Mutating a nanobody against a Gordonia DUF3263 protein

The target, a DUF3263 domain-containing protein from Gordonia: MTVHQLRPNNERRNLPADNQTTPLDFLAQWYRHGGGSDQEIFETFGITSREYFSHILETLDDEHSDFSVATVAAIRSVARRRLWLAS

The starting nanobody, numbered sequentially rather than by an antibody scheme: QVQLVESGGGLVQPGGSLRLSCAASGSGFLIIDMGWYRQAPGEQRESVASMDNFGTTNYADSVKGRFTISRDNAKNTVALQMNSLKPEDTAVYYCHASVFRGSRRQNYWGQGTQVTVSS

The two are predicted to dock like this:
């Protein structure tokens, strides 16, 4: 089974050669500003802030990142606060 | 661990209709795109229809106007309404999801459901 050679017919079926920003990379850019607005998150990922920050916390719990311990702690803090505010 | 479970395949006469359904279950993932692919014997698997989180749809030219994709994002489900079916639509249909799992993009596939259009 080959998942990556399915070529879309007509344009948008190609997987982008350029990677879309990942949820964690987006927050690494925005955590000093409170994590990005609900609108920016929706325009980037098509999901709610609640879904987004829940995914961030799961990611940090399940994987190592290339970010420093201090940056990871700050990102986690932002994600927890945003989830609390969305509750 | 994402599991895709399909239903709705079967045998139908030309001109008939079928509705395929697929649910994604599990945890630790964020769905980006869901859709349907098909494969007939001796052919490559081809995209049939897809829909992203923004509601943007894509259809193969051969199914436009006959097939309609829909998603229920709250339930992580995708459906394919197939109308005006032709013998050429005979194939195994596979549910597909593209997800973020952690920091990585991953693709998941269902086991497939047979659709047979025959007199």
């Amino acid at each position: 089974m080959t998942v990556h050679q399915l070529r879309p017919n007509n344009e948008r079926r190609n997987l982008p050669a350029d990677n879309q920003t990942t949820p964690l990379d987006f927050l690494a850019q925005w955590y000093r500003h409170g994590g990005g607005s609900d609108q920016e998150i929706f325009e980037t990922f098509g999901i709610t802030s609640r879904e987004y920050f829940s995914h961030i916390l799961e990611t940090l719990d399940d994987e190592h990142s290339d970010f420093s311990v201090a940056t990871v702690a700050a990102i986690r803090s932002v994600a927890r606060r945003r989830l609390w505010l969305a509750s | 661990q994402v599991q895709l479970v399909e239903s709705g395949g079967g045998l139908v006469q030309p001109g008939g209709s079928l509705r395929l359904s697929c649910a994604a279950s599990g945890s630790g993932f964020l769905i980006i795109d869901m859709g349907w692919y098909r494969q007939a014997p001796g052919e490559q698997r081809e995209s049939v229809a897809s829909m992203d989180n923004f509601g943007t749809t894509n259809y193969a030219d051969s199914v436009k106007g006959r097939f309609t994709i829909s998603r229920d994002n709250a339930k992580n489900t995708v459906a394919l309404q197939m109308n005006s079916l032709k013998p050429e639509d005979t194939a195994v249909y596979y549910c597909h999801a593209s997800v973020f799992r952690g920091s990585r993009r991953q693709n998941y596939w269902g086991q497939g459901t047979q659709v047979t259009v025959s007199s």

Every structure and binding outcome here is a computed prediction, not a laboratory measurement.

Trial 1. What happens with leucine in place of the nanobody's Asn58 (CDR2) and glutamate in place of its Gly102 (CDR3)?

Prediction: The modelled interface deteriorates, so the starting sequence remains the working design. Asn58 has no stable contact, while the Gly102 backbone hydrogen-bonds to the target's His55. The variant cannot be placed reliably, but glutamate might be repelled by the target's nearby Glu63.

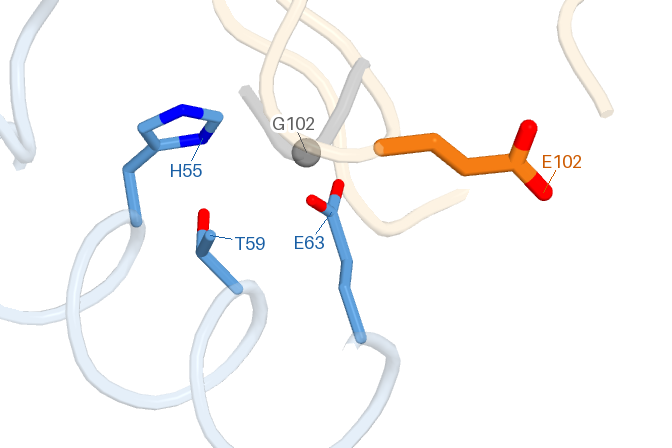
Glutamate in place of Gly102, overlaid on the earlier pose near target His55, Thr59 and Glu63, with the old side chain gray, the new orange and target residues blue. In every panel, a dashed line is a polar contact in that particular model; the text counts only contacts that most of the models share.

Trial 2. What about isoleucine in place of Leu30 (CDR1), leucine in place of Asp52 (CDR2) and glycine in place of Arg105 (CDR3)?

Prediction: Computed binding goes down, and the mutations are dropped. Leu30 rests against the target's Ile47 and His55, Arg105 grazes its Pro16 and Gln20, and Asp52 has no lasting partner. Isoleucine branches closer to the backbone and may fit differently, though the variant's uncertain pose leaves the cause open.

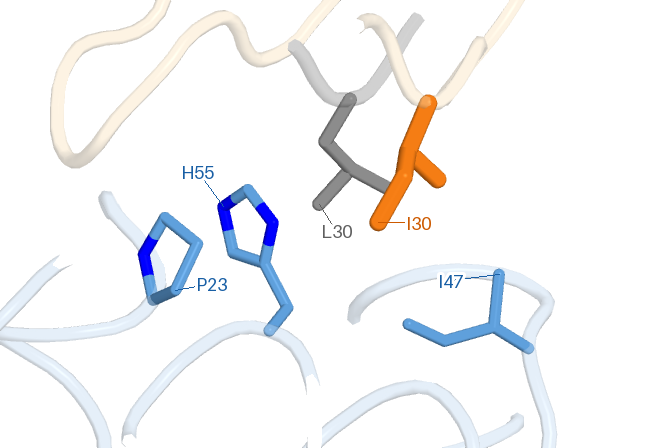
Isoleucine in place of Leu30, with target Pro23, Ile47 and His55.

Trial 3. How does the nanobody fare with leucine in place of Phe29 (CDR1) and threonine in place of Asn53 (CDR2)?

Prediction: Predicted affinity decreases, and neither is kept. Phe29 only brushes the target's His55 and Glu58, whereas Asn53 hydrogen-bonds to the target's Phe45 backbone and lies against its Gly46. The shorter threonine may not reach that backbone, but no dependable pose emerges to check.

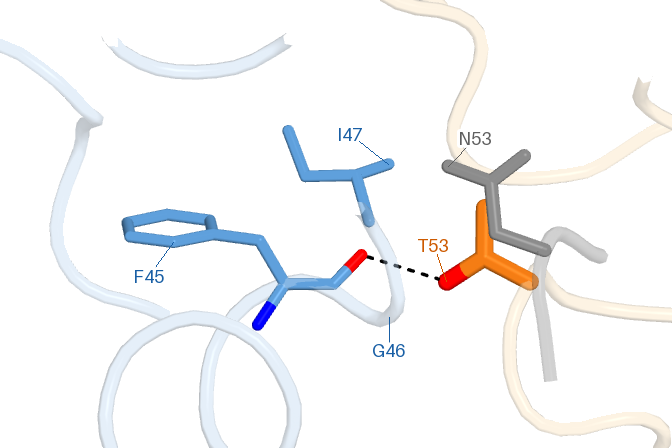
Threonine in place of Asn53, with target Phe45, Gly46 and Ile47.

Trial 4. What follows from leucine in place of Gly28 (CDR1) and tyrosine in place of Phe100 (CDR3)?

Prediction: Predicted binding is essentially unchanged, and the working design stays. Gly28 skims the target's Glu58, and Phe100 sits against its Thr22, Pro23 and Phe45. Tyrosine preserves the ring, which may be tolerated, although the variant's placement is uncertain.

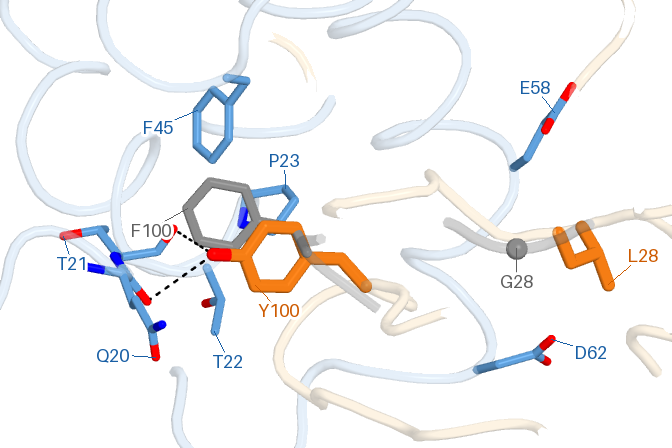
Tyrosine in place of Phe100 and leucine in place of Gly28, with target Thr22, Pro23, Phe45 and Glu58.

Trial 5. What about glycine in place of Phe54 (CDR2) and threonine in place of Ser103 (CDR3)?

Prediction: The modelled interface deteriorates, and both are discarded. Phe54 covers the target's Glu43, Phe45 and Gly46, while Ser103 hydrogen-bonds to its Glu63 through backbone and side chain. Threonine keeps a hydroxyl but glycine removes the whole ring, making glycine the likelier cause, though the variant has no trustworthy pose.

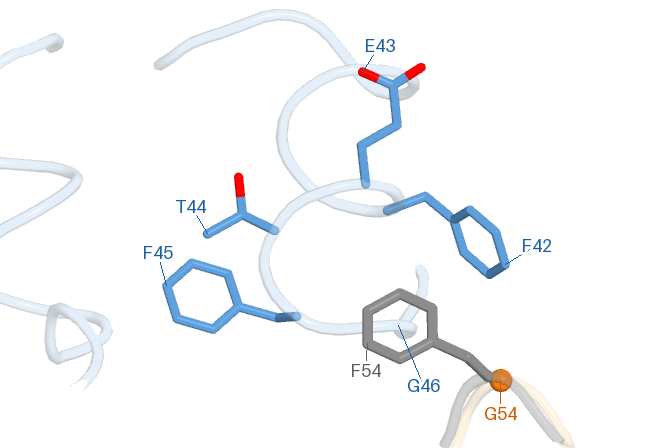
Glycine in place of Phe54, overlaid on the earlier pose with target Glu43, Phe45 and Gly46.

Trial 6. What is the effect of alanine in place of Gly28 and aspartate in place of Ser98 (CDR3)?

Prediction: Predicted affinity increases, and this becomes the working design. Where glycine hardly reached the target's Glu58, Ala28 makes a backbone hydrogen bond to it and nestles against both it and Asp62. Position 98 has no stable contact before or after. The pose shifts, bringing the nanobody's Phe100 against target Gln20 and its Arg101 into a salt bridge with target Asp62. A small methyl group may suit this helix surface, but either mutation could drive the shift.

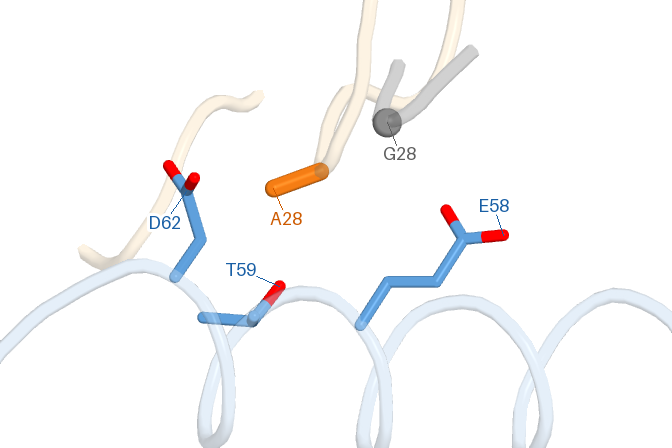
Alanine in place of Gly28, with target Glu58, Thr59 and Asp62.

Trial 7. What happens with lysine in place of Leu30, histidine in place of Phe54 and proline in place of Asp98?

Prediction: Computed binding goes down sharply, and none is retained. No reliable pose is found. Lysine puts a charge where leucine meets the target's Ile47 and His55, and histidine offers a smaller, more polar ring to its Glu43, Phe45 and Gly46. Asp98 has no steady partner, but proline could distort CDR3. Any of these might contribute.

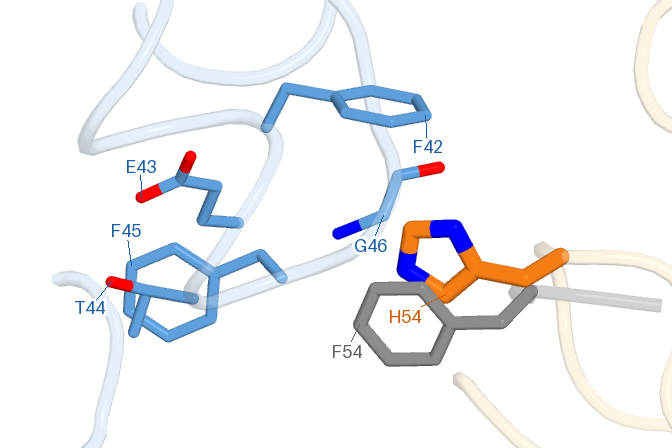
Histidine in place of Phe54, overlaid on the earlier pose with target Glu43, Phe45 and Gly46.

Trial 8. How about glutamate in place of Asp52 and arginine in place of Phe100?

Prediction: Predicted binding is greatly reduced, so the working design stands. Asp52 makes no lasting contact, but Phe100 lies across the target's Gln20, Thr22, Pro23 and Phe45. A flexible, charged arginine probably substitutes poorly for a ring on this partly nonpolar patch, although the variant cannot be positioned with confidence.

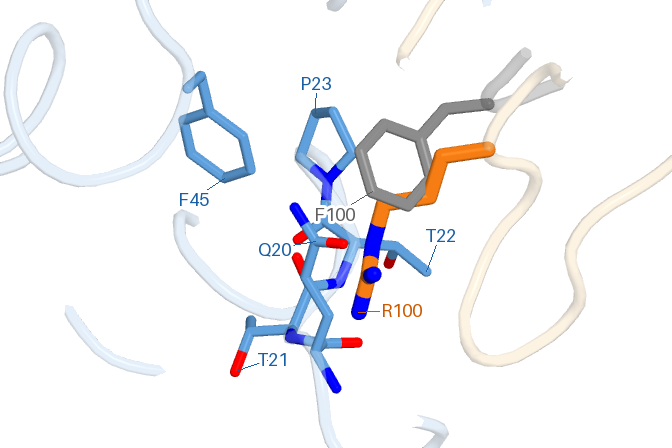
Arginine in place of Phe100, overlaid on the earlier pose with target Gln20, Thr22, Pro23 and Phe45.

Trial 9. What comes of valine in place of Asp33 (CDR1) and asparagine in place of Thr56 (CDR2)?

Prediction: Computed binding stays about level, and the pair is not adopted. Neither position holds a steady contact with the target before or after, which fits the lack of change.

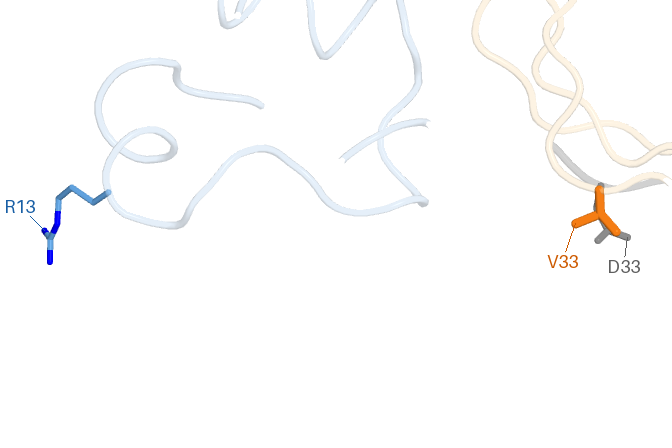
Valine in place of Asp33, with target Arg13.

Trial 10. What about lysine in place of Leu30 with aspartate in place of Gly102?

Prediction: Predicted affinity decreases steeply, and both are dropped. Leu30 again gives up its nonpolar side chain beside the target's Ile47 and His55. The Gly102 backbone now hydrogen-bonds to the target's Glu63, so aspartate could bring like charges together. Both explanations are plausible, and the variant's pose is too uncertain to separate them.

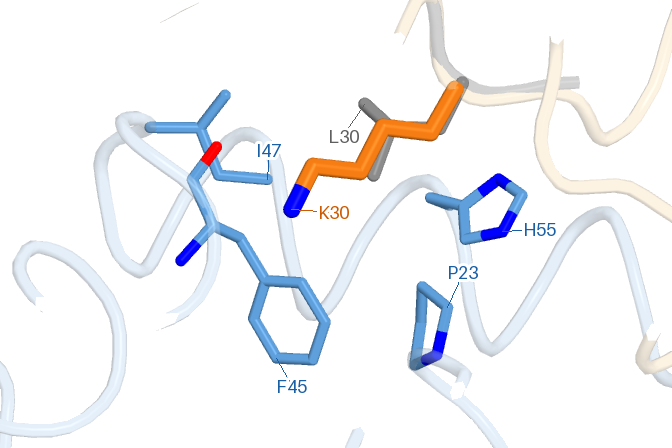
Lysine in place of Leu30, overlaid on the earlier pose with target Pro23, Ile47 and His55.

Trial 11. What happens with isoleucine in place of Phe29, leucine in place of Ile32 (CDR1) and asparagine in place of Thr56?

Prediction: The modelled interface improves, and all three enter the working design. Position 29 still only grazes the target, at His55 and now Glu58, while 32 and 56 remain without stable partners. Their own contacts therefore do not explain the gain, but the pose shifts. The nanobody's Leu30 reaches target Pro23, its Gly102 backbone bonds to target His55, and its Ser103 bonds to target Glu63, while Phe100 leaves target Phe45.

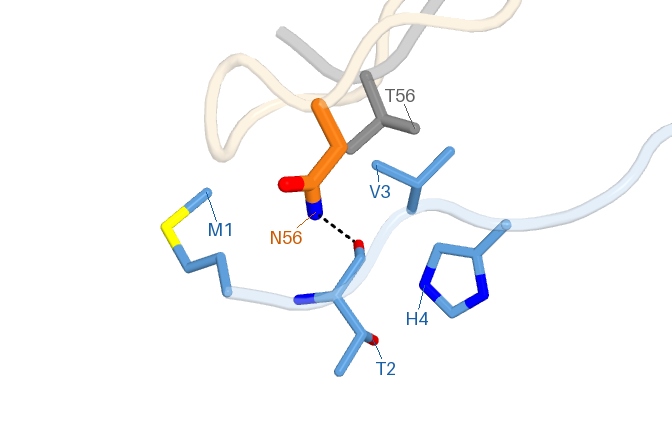
Asparagine in place of Thr56, with target Met1, Thr2, Val3 and His4.

Trial 12. What follows from valine in place of Asp33 and leucine in place of Val99 (CDR3)?

Prediction: Computed binding goes up, and both are carried forward. Unlike aspartate, Val33 settles against the target's Pro16, a good partner for a nonpolar side chain. Position 99 still has no steady contact. As the pose shifts, the nanobody's Leu32 also meets Pro16, and its Arg105 hydrogen-bonds to the target's Ala17 backbone. Valine found no partner in trial 9, so its contribution seems to depend on the surrounding mutations.

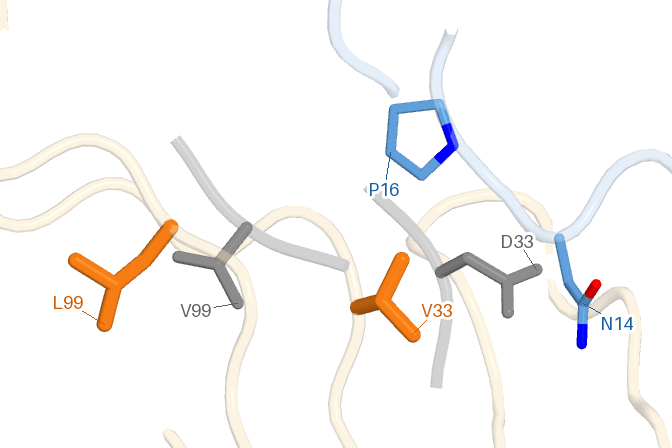
Valine in place of Asp33 and leucine in place of Val99, with target Asn14 and Pro16.

Trial 13. How does it fare with glutamine in place of Asp52 and serine in place of Thr57 (CDR2)?

Prediction: Predicted binding is reduced, and neither is kept. Asp52 lightly brushes the target's Arg13, Asn14 and Leu15, while the longer glutamine presses against Asn14. Position 57 has no stable contact either way. The nanobody's Arg105 gains a bond to the target's Asp18 backbone, but Ala28 loses its backbone bond to target His55. These contacts do not clearly explain the decline.

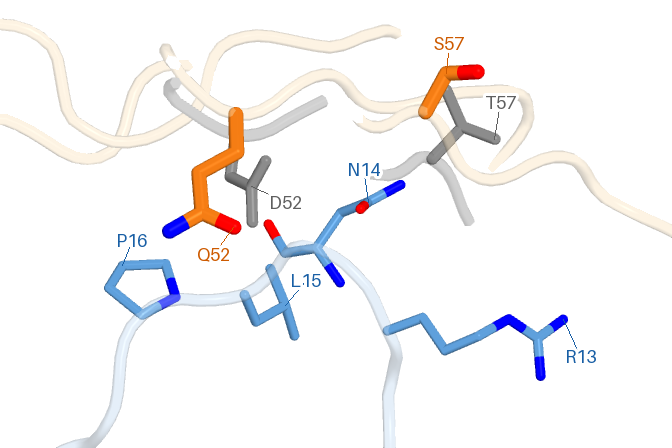
Glutamine in place of Asp52 and serine in place of Thr57, with target Arg13, Asn14, Leu15 and Pro16.

Trial 14. What about asparagine in place of Gly102 and lysine in place of Arg105?

Prediction: The modelled interface deteriorates, leaving the working design as it is. Asn102 trades glycine's backbone bond to target His55 for hydrogen bonds to target Asp62 and Glu63. Lys105 merely grazes the target's Gln20, giving up arginine's hold on its Pro16 and Ala17. The nanobody's Phe100 regains target Phe45, and Ser103 bonds to target Thr22 and Leu24. However, Ala28, Leu30 and Leu32 lose contact with target His55, Pro23 and Pro16, respectively. The losses apparently outweigh the gains.

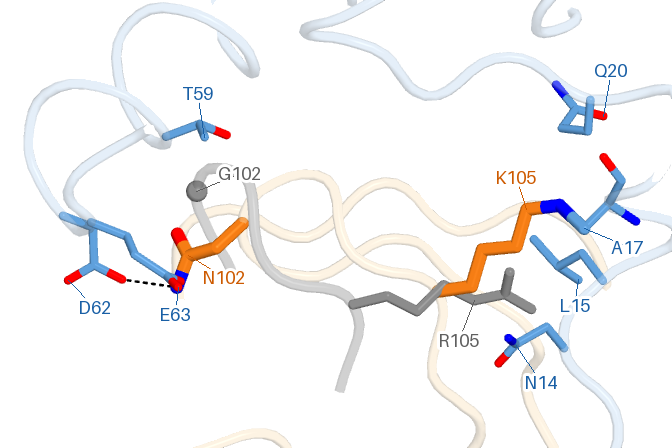
Lysine in place of Arg105 and asparagine in place of Gly102, with target Ala17, Gln20, Asp62 and Glu63.

Trial 15. What is the effect of tyrosine in place of Phe54 and glycine in place of Gln106 (CDR3)?

Prediction: Predicted affinity increases, and both join the working design. Tyr54 keeps phenylalanine's contacts with the target's Phe42, Glu43 and Gly46, adds hydrogen bonds to the backbone of all three, and reaches its Arg7. Helix ends often expose backbone carbonyls, which suit a hydroxyl. Position 106 has no lasting contact before or after, so tyrosine is the likelier contributor, though it is not tested alone.

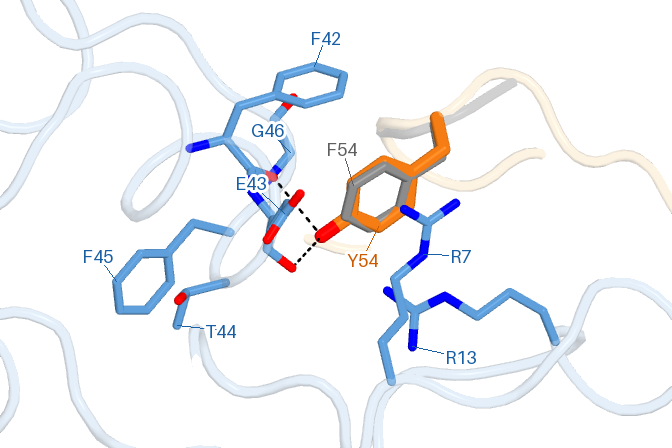
Tyrosine in place of Phe54, with target Arg7, Phe42, Glu43 and Gly46.

Trial 16. What happens with phenylalanine in place of Tyr54 and phenylalanine in place of Gly102?

Prediction: Computed binding goes down, and both are discarded. Phe54 loses tyrosine's hydrogen bonds and its contact with target Arg7. Phe102 keeps the backbone bond to target His55 and lies against target Glu58, Thr59 and Asp62. Meanwhile the nanobody's Ser27 and Arg101 lose their bonds to Asp62, and Ala28 no longer nestles against Glu58. Both the missing hydroxyl and crowding at 102 may matter.

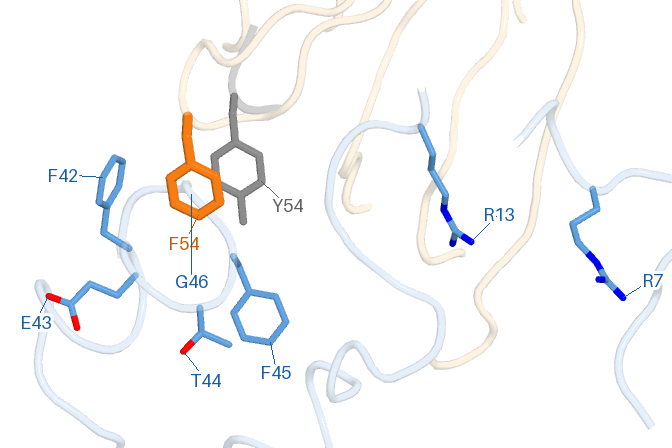
Phenylalanine in place of Tyr54, with target Arg7, Phe42, Glu43 and Gly46.

The best design overall comes from trial 15: QVQLVESGGGLVQPGGSLRLSCAASGSAILILVMGWYRQAPGEQRESVASMDNYGNTNYADSVKGRFTISRDNAKNTVALQMNSLKPEDTAVYYCHADLFRGSRRGNYWGQGTQVTVSS

It carries Ala28, Ile29, Leu32, Val33, Tyr54, Asn56, Asp98, Leu99 and Gly106. Its interface is confidently modelled, and its predicted binding is much improved over the start.

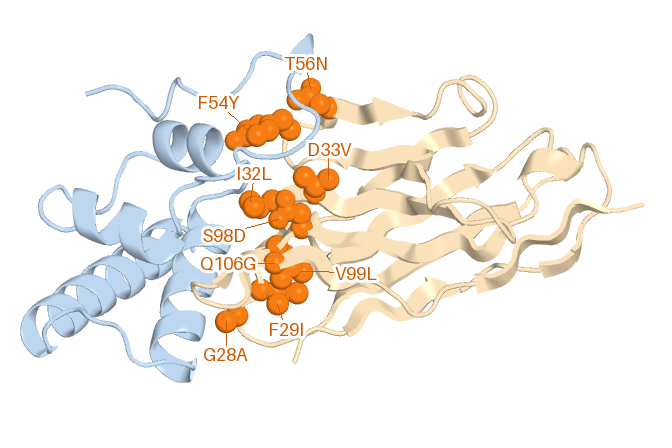
The final complex, with the target pale blue, the nanobody pale orange and side chains that differ from the start as orange spheres.

Against this target, the predictions favor a ring with a hydroxyl at nanobody position 54, beside Asn53, to engage the target's backbone from Phe42 to Gly46. They favor nonpolar residues elsewhere: Leu30 against target Pro23, Ile47 and His55, Leu32 and Val33 against target Pro16, and an aromatic ring at 100 over target Gln20, Thr22 and Pro23.

Along the target's stretch from His55 to Glu63, they favor small residues at nanobody positions 28 and 102 that bond through their backbones, with Ser27 and Arg101 engaging target Asp62 and Ser103 engaging target Glu63. The nanobody's Arg105 holds the backbone of target Pro16 and Ala17, while its Asn56 and Asn58 meet target Arg13 and Asn14.

The predictions argue against positive charge at 30 or 100, a smaller side chain at 54, and replacing Asp52, Gly102 or Arg105. Because every trial combines mutations, these preferences remain inferences.